Interviewer: What is the target?

Designer: A gamma-glutamylcyclotransferase from Effusibacillus, possibly just one domain of it. The binder is a 70-residue miniprotein. All structures and binding outcomes here are computed predictions, not measurements.

Interviewer: The target sequence is MNSVFVYGTLRPGQRYHKLIEAYVKHSVSATLSGRLYHLPEGYPALVLASDQSHGKRNGPVRGELLYFSEIAQVLPILDELEDYYSPNDPRNLYERVNVSVVTVRGHSASCMVYLFTPDKLPELERRAVHIPNGDWVQWITANSRLIDP

The starting binder is SEALRRDRQHLADVTAILLEIVAMKRARPPGYAHPPQPPPSIEDFPAGRALIEAIAARVERRLRGEDDDQ

In silico complex, binder last:
């Protein structure tokens, strides 16, 4: 597997994309069903559907599916950025998992994604702002005057 | 050259981003005692250091391949 779904700071044109852009062969617009939040630290968090999100609905989270030329060189950079150490490690801030996304052409594609660690979900819902339309870049642009001093 | 200029800018951009990430990670709430922190360094992000070295090597190859005497 040589692709990662990105939905925030790693999206093309976003702050951290330059870390990996030399390895990107191509990208495709895609969506993943889930819930997207903005953390006050300045980056997004994505969680998948949970019964504990009472009255809250999942929706399409917008992003890009990035296909990499050298995935073995990319993953250490992303894992370190996302504080992912190993599967289910209590130190993890994000968990790297395999999922299916829907591309803009309507095709299902398997990829990796960094999801916010579930055992930190109560703190997330207390501190973070839910992004109802699932598009972090659009949300940041619309709210830049309130966030960027 | 245009390629050299792009690679030098890329190196500068990636370096600044990695230092920003290290600083951001240090600002996370302490759940335990943290010693006084030295200034952010690329050494605090080993995978990022490897990326910086790869870009710097590309810059050096362009300098050798374009002209050693300017």
């Amino acid at each position: 597997m040589n692709s990662v779904f990105v939905y925030g700071t790693l999206r093309p044109g976003q702050r951290y994309h330059k870390l990996i852009e030399a390895y990107v062969k191509h990208s495709v617009s895609a969506t993943l069903s889930g819930r997207l939040y903005h953390l006050p630290e300045g980056y997004p968090a994505l969680v998948l559907a949970s019964d504990q999100s009472h009255g809250k609905r999942n929706g399409p989270v917008r992003g890009e599916l990035l296909y990499f030329s050298e995935i073995a060189q990319v993953l250490p950079i992303l894992d370190e950025l996302e504080d992912y150490y190993s599967p289910n490690d209590p130190r993890n801030l994000y968990e790297r998992v395999n999922v299916s996304v829907v591309t803009v052409r309507g095709h299902s594609a398997s990829c990796m994604v960094y999801l916010f660690t579930p055992d930190k979900l109560p703190e997330l819902e207390r501190r973070a702002v839910h992004i109802p339309n699932g598009d972090w870049v659009q949300w940041i642009t619309a709210n830049s005057r309130l966030i960027d001093p | 050259s245009e390629a050299l200029r792009r690679d030098r800018q890329h190196l500068a951009d990636v370096t600044a981003i990695l230092l920003e990430i290290v600083a951001m990670k240090r600002a996370r709430p302490p759940g335990y005692a943290h010693p006084p922190q030295p200034p952010p360094s690329i050494e605090d992000f080993p995978a990022g250091r490897a990326l910086i070295e790869a870009i710097a090597a590309r810059v050096e190859r362009r300098l050798r391949g374009e002209d050693d005497d300017q």

Where does it sit?

Designer: Its first helix lies across target R15, Y16, K18 and L19, reaching Y43, L81 and D83. Its second meets target P76, I77 and E80.

Interviewer: Binder Y32, in the loop between those helices, has no stable target contact. True or false: Y32F would boost affinity.

Designer: True, predicted affinity rises sharply. F32 nestles against target L39, L93, F116, E123 and R127, with a backbone hydrogen bond to K120. Without the hydroxyl, the ring probably suits this largely hydrophobic pocket better. This becomes the current lead.

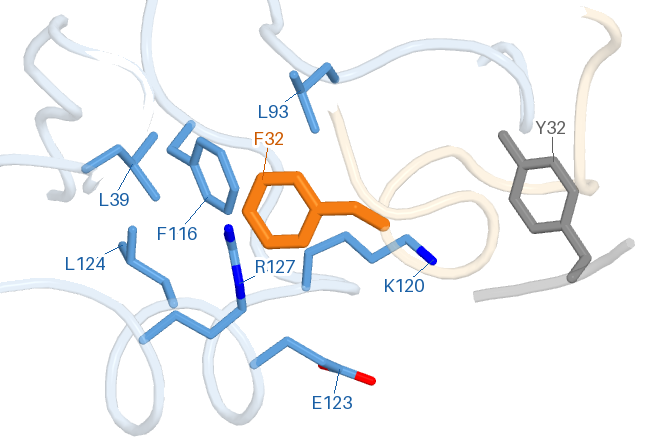
Y32F near target L39, L93 and F116, with the old side chain gray, the new one orange and target residues blue. These views use one predicted model apiece and draw its polar contacts as dashes; the text goes by what most predictions agree on, which may be fewer bonds.

Interviewer: Binder D13 pairs with target K18, binder L18 touches target L19, and binder R28 contacts target Y43, D83 and L93. Is D13E/L18M/R28N an upgrade?

Designer: No, a large predicted downgrade. E13 and M18 keep their partners, but N28 holds none, and F32 slips off target L39 and L93. I suspect the lost arginine, though three mutations share the blame.

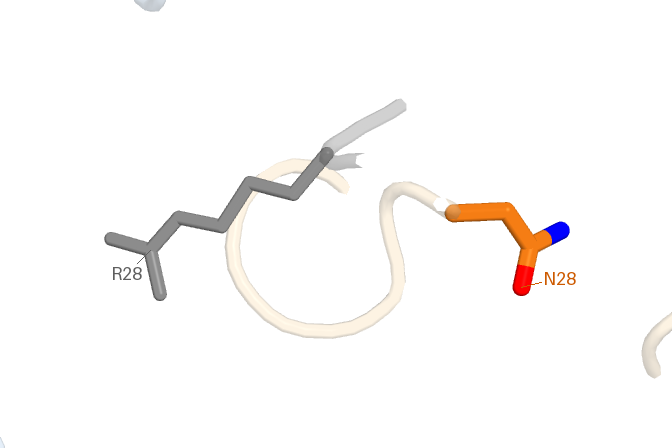
R28N, with no target residue near enough to draw.

Interviewer: Binder I17 rests against target R15, Y16, K18 and L19. What does I17Q do to binding?

Designer: It greatly weakens predicted binding. Q17 keeps the same neighbors and hydrogen-bonds to the backbone of target R15 and L19. Those bonds probably don't repay burying a polar amide where hydrocarbon sat.

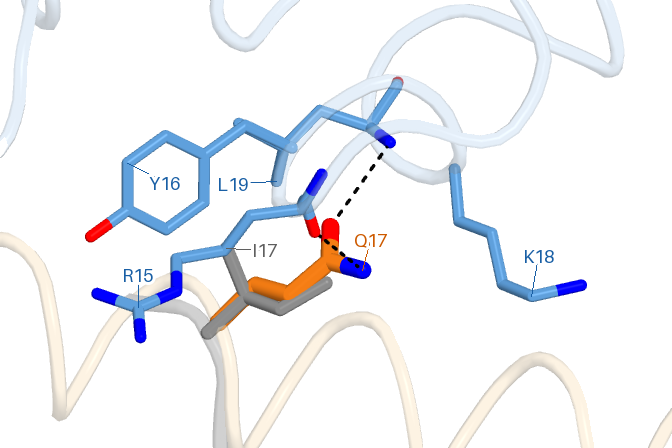
I17Q among target R15, Y16, K18 and L19.

Interviewer: Binder L18 leans on target L19. With L18E, would the binder hold more firmly?

Designer: No, far less firmly in the model. E18 only grazes target L19, and binder A47 loses its contacts with target P76 and E80. A charge beside this greasy patch may unsettle both helices.

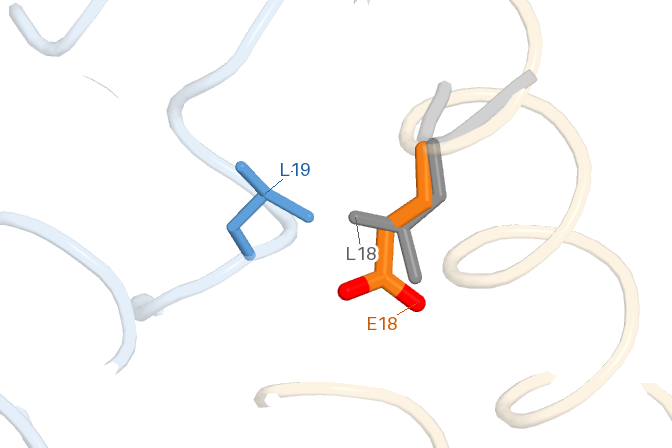
L18E beside target L19.

Interviewer: Binder V14 brushes target K18 and L19, R28 pairs with target D83, and L51 lies against target L19 and I77. Does V14Y/R28L/L51I improve recognition?

Designer: No, predicted recognition worsens greatly. The binder shifts: Y14 meets target Y23, Q73 and I77, I51 moves to Q73 and P76, and L28 scarcely reaches E41. The salt bridges to target K18 and D83 disappear. No single mutation can be blamed.

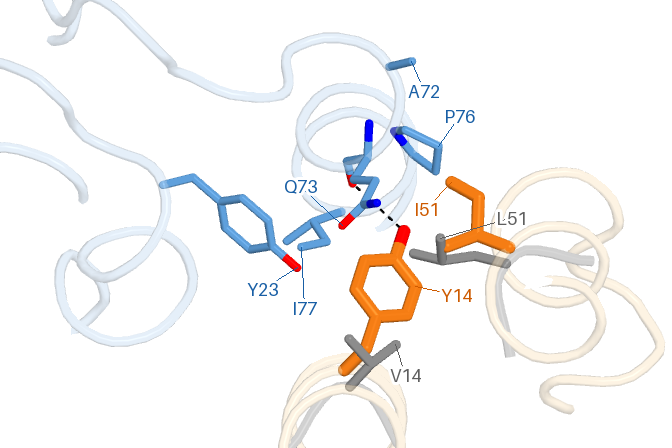
V14Y and L51I near target Y23, Q73, P76 and I77.

Interviewer: Binder A33, in the loop, skims target K120. How does A33T change affinity?

Designer: The prediction leaves it about unchanged. T33 is just as marginal a contact, so this position seems to contribute little.

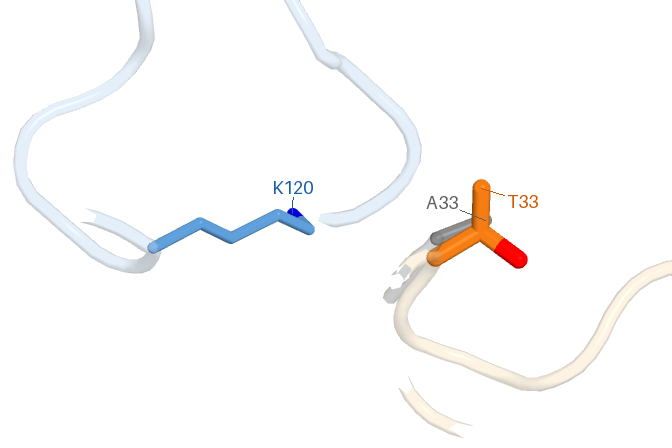
A33T beside target K120.

Interviewer: Next along the loop, binder H34 touches target P90. True or false: H34D would boost affinity.

Designer: False; predicted affinity falls. D34 finds no lasting partner, and binder F32 loses target L93. A short, charged side chain probably covers proline poorly, loosening the loop.

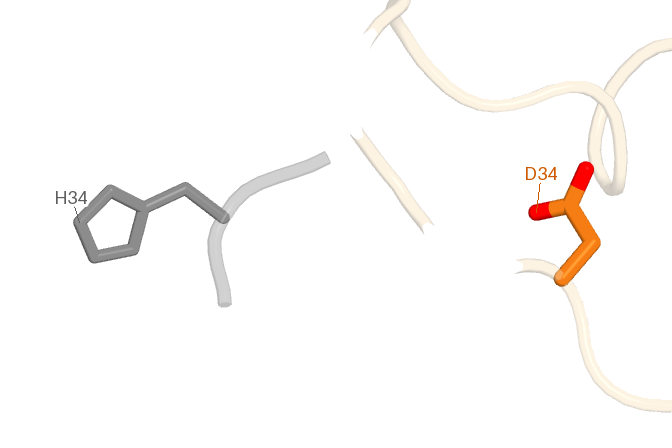
H34D, with no target residue in drawing range.

Interviewer: Binder P36, S41 and D67 all lack stable target contacts. Is P36D/S41T/D67L an upgrade?

Designer: Yes, a predicted upgrade, and all three join the current lead. None holds the target, although binder Q37 now reaches target R91. The contacts don't really explain the gain, and no mutation can be credited alone.

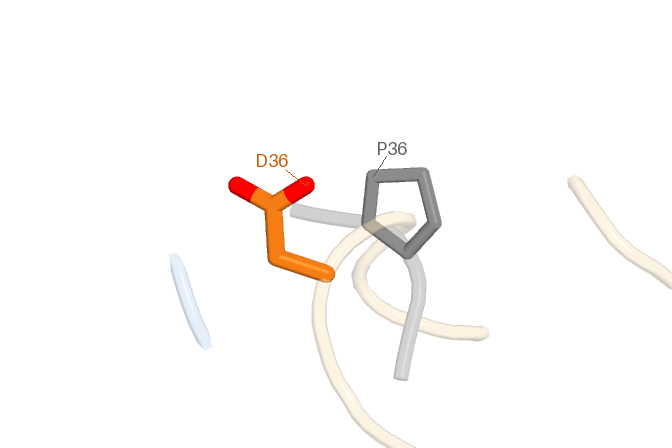
P36D, with no target residue close enough to show.

Interviewer: Binder I21 touches target Y16 and L81, K25 engages target E80, L81 and D83, and L51 covers target L19 and I77. What does I21L/K25N/L51Q do to binding?

Designer: It weakens predicted binding. L21 keeps only target L81, N25 hardly reaches D83, and Q51 trades its packing for a hydrogen bond to the L19 backbone. Losing hydrophobic cover or the salt bridge could each contribute.

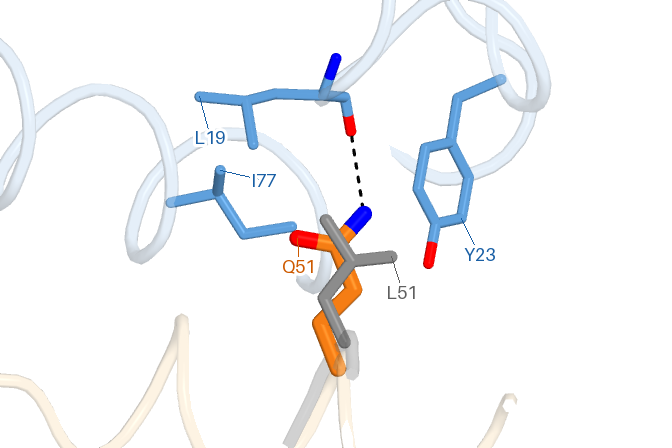
L51Q near target L19, Y23 and I77.

Interviewer: Binder E20 forms a salt bridge with target R15. With E20H, would the grip be firmer?

Designer: No, about as firm as before in the model. H20 packs against and hydrogen-bonds to target R15 and Y16, apparently a fair exchange for the charge pair.

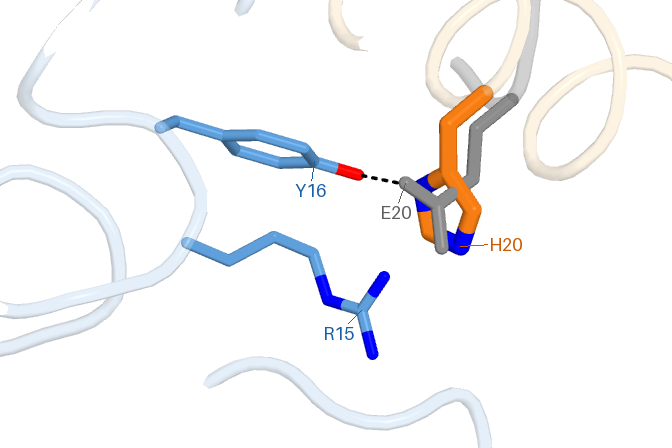
E20H beside target R15 and Y16.

Interviewer: In the current lead, binder R28 still pairs with target D83. Does R28M improve recognition?

Designer: No, predicted recognition is much worse. M28 settles on target Y43, the binder shifts, and its D13 separates from target K18. Methionine is long but uncharged, so the salt bridge likely holds the binder in register. That fits the candidates carrying N28 and L28 too.

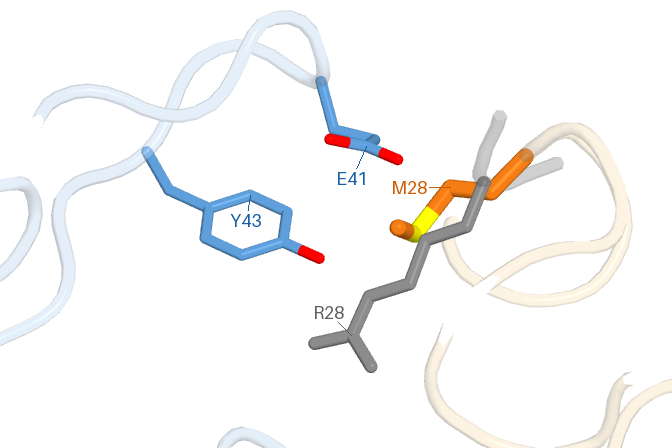
R28M near target E41 and Y43.

Interviewer: Binder M24 lies against target Y43. How does M24E change affinity?

Designer: Predicted affinity stays about level. E24 retains that contact and adds a hydrogen bond to it. The tyrosine, with both a ring and a hydroxyl, seems to accept either chemistry.

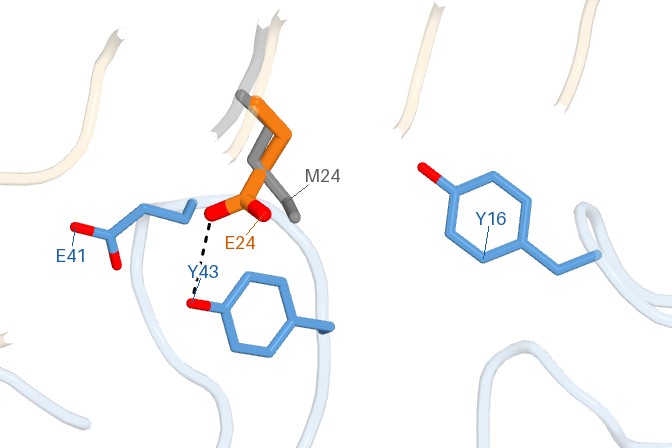
M24E near target Y16, E41 and Y43.

Interviewer: Binder G48, in the second helix, makes a backbone hydrogen bond to target E80. True or false: G48I would boost affinity.

Designer: True, predicted affinity goes up. I48 preserves the bond and adds packing against target I77, probably filling space that glycine leaves empty. The current lead takes it on.

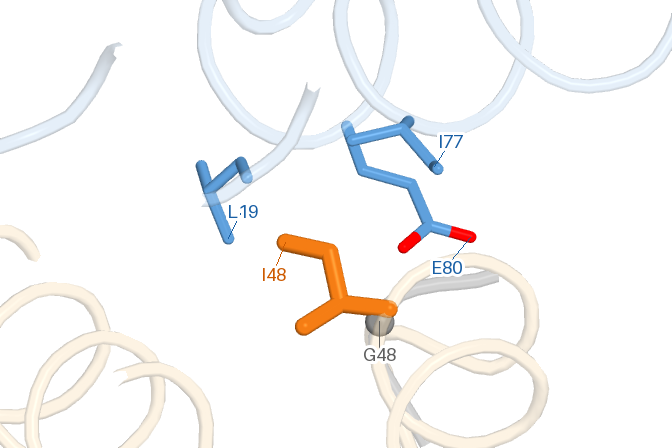
G48I near target L19, I77 and E80.

Interviewer: So binder I48 touches target I77 and bonds to E80. Is I48H an upgrade?

Designer: No, more of a predicted sidegrade. H48 reaches target L19, I77 and L81 and adds a hydrogen bond to E80. The cost of burying a polar ring may cancel those gains.

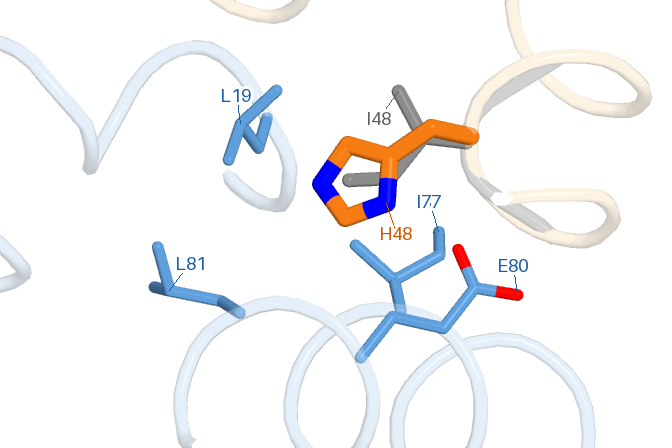
I48H among target L19, I77, E80 and L81.

Interviewer: Starting again from that isoleucine against target I77, what does I48L do to binding?

Designer: Nothing notable; predicted binding holds steady. L48 touches target L19 and I77 and keeps the backbone bond. Either branching pattern seems to fill the space, and isoleucine stays.

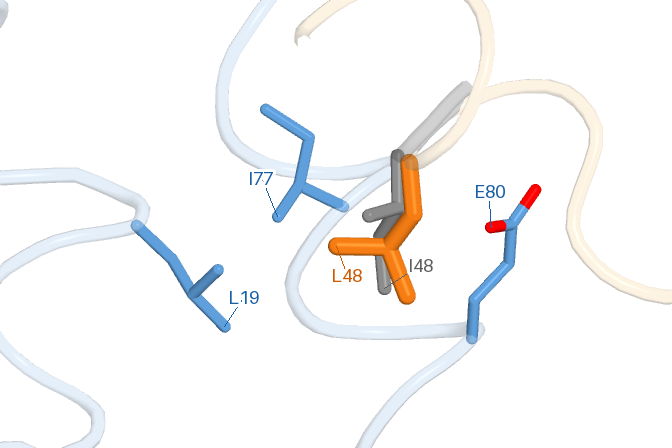
I48L near target L19, I77 and E80.

Interviewer: Binder H34 touches target P90 and R91, A47 sits against target P76, I77 and E80, and I48 meets I77 and E80. With H34L/A47R/I48K, would the binder hold more firmly?

Designer: No, much less firmly, the model says. R47 and K48 both form salt bridges with target E80, but the binder shifts, both leave I77, and L34 has no stable contact. Charge pairs may be poor substitutes for snug packing here, though the three effects can't be separated.

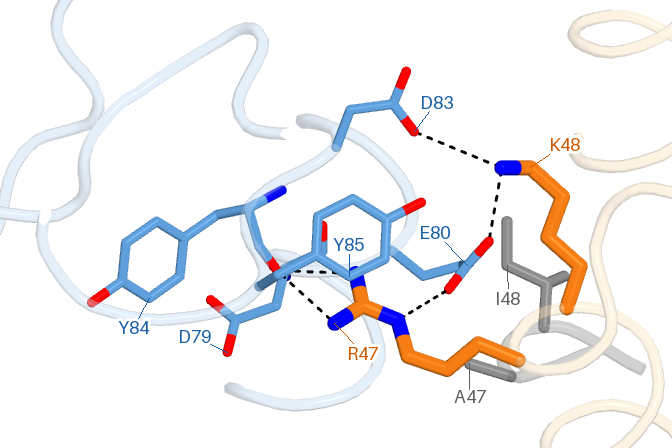
A47R and I48K near target D79, E80, Y84 and Y85.

Interviewer: Back to binder H34, against target P90 and R91. Does H34Q improve recognition?

Designer: No, predicted recognition is essentially unaffected. Q34 keeps only target R91. A neutral polar side chain with some reach seems sufficient, whereas aspartate and leucine make no lasting contact.

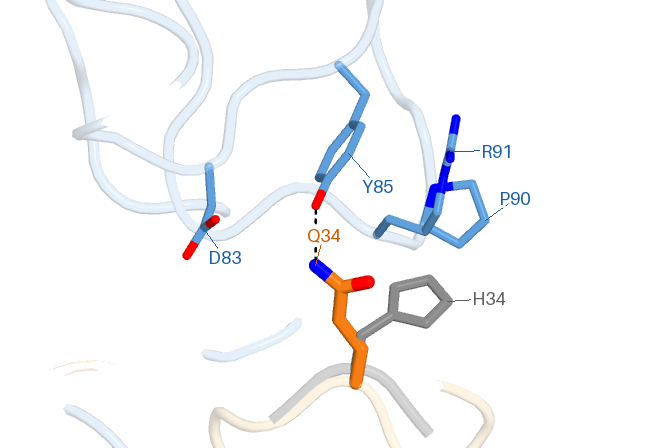
H34Q near target Y85, P90 and R91.

Interviewer: Binder I48 still contacts target I77 and E80. How does I48Y change affinity?

Designer: It lowers predicted affinity. Y48 touches target L19, I77 and L81 and hydrogen-bonds to the L81 backbone, while binder P46 loses target E80. The contacts alone don't explain the drop; tyrosine may be too bulky for a space that accepts histidine and leucine.

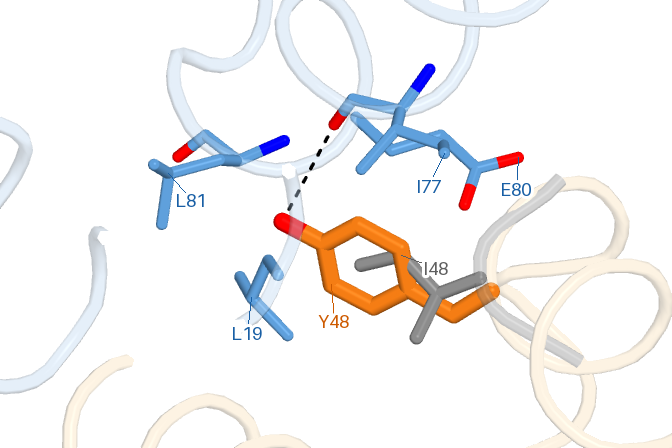
I48Y among target L19, I77, E80 and L81.

Interviewer: Which candidate is best overall?

Designer: The one carrying Y32F/P36D/S41T/G48I/D67L. It is predicted to bind far better than the start, with a confidently modelled interface. Its sequence is SEALRRDRQHLADVTAILLEIVAMKRARPPGFAHPDQPPPTIEDFPAIRALIEAIAARVERRLRGELDDQ

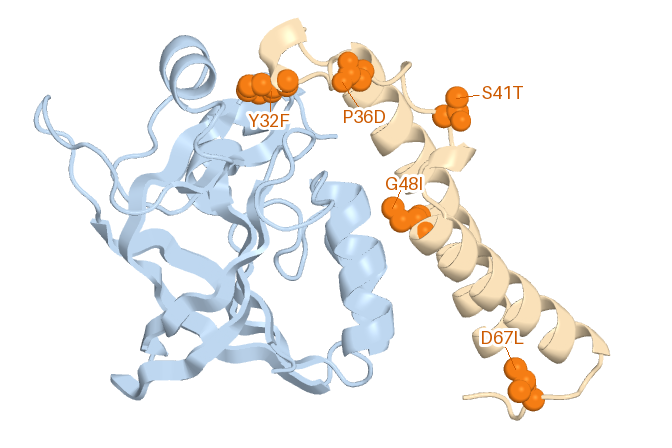
The final complex, target pale blue and binder pale orange, with side chains that differ from the start as orange spheres.

Interviewer: What does this target want from a binder?

Designer: The predictions favor hydrophobic anchors flanked by salt bridges. On the binder, that means phenylalanine at 32 for the pocket of target L39, L93 and F116, isoleucine at 17 against target Y16 and L19, and a medium-sized side chain such as isoleucine or leucine at 48 against target I77. They also favor arginine at 28 for target D83, and histidine or glutamine at 34.

Binder D13, I21, K25, A47 and L51 contribute to the modelled interface and seem worth keeping, though they change only in combinations. Positions 20, 24 and 33 tolerate the substitutions tried.

The predictions argue against a polar amide at 17, an acid at 18 or 34, an uncharged residue at 28, and tyrosine at 32 or 48. Extra hydrogen bonds or salt bridges don't appear to compensate for a poorer fit.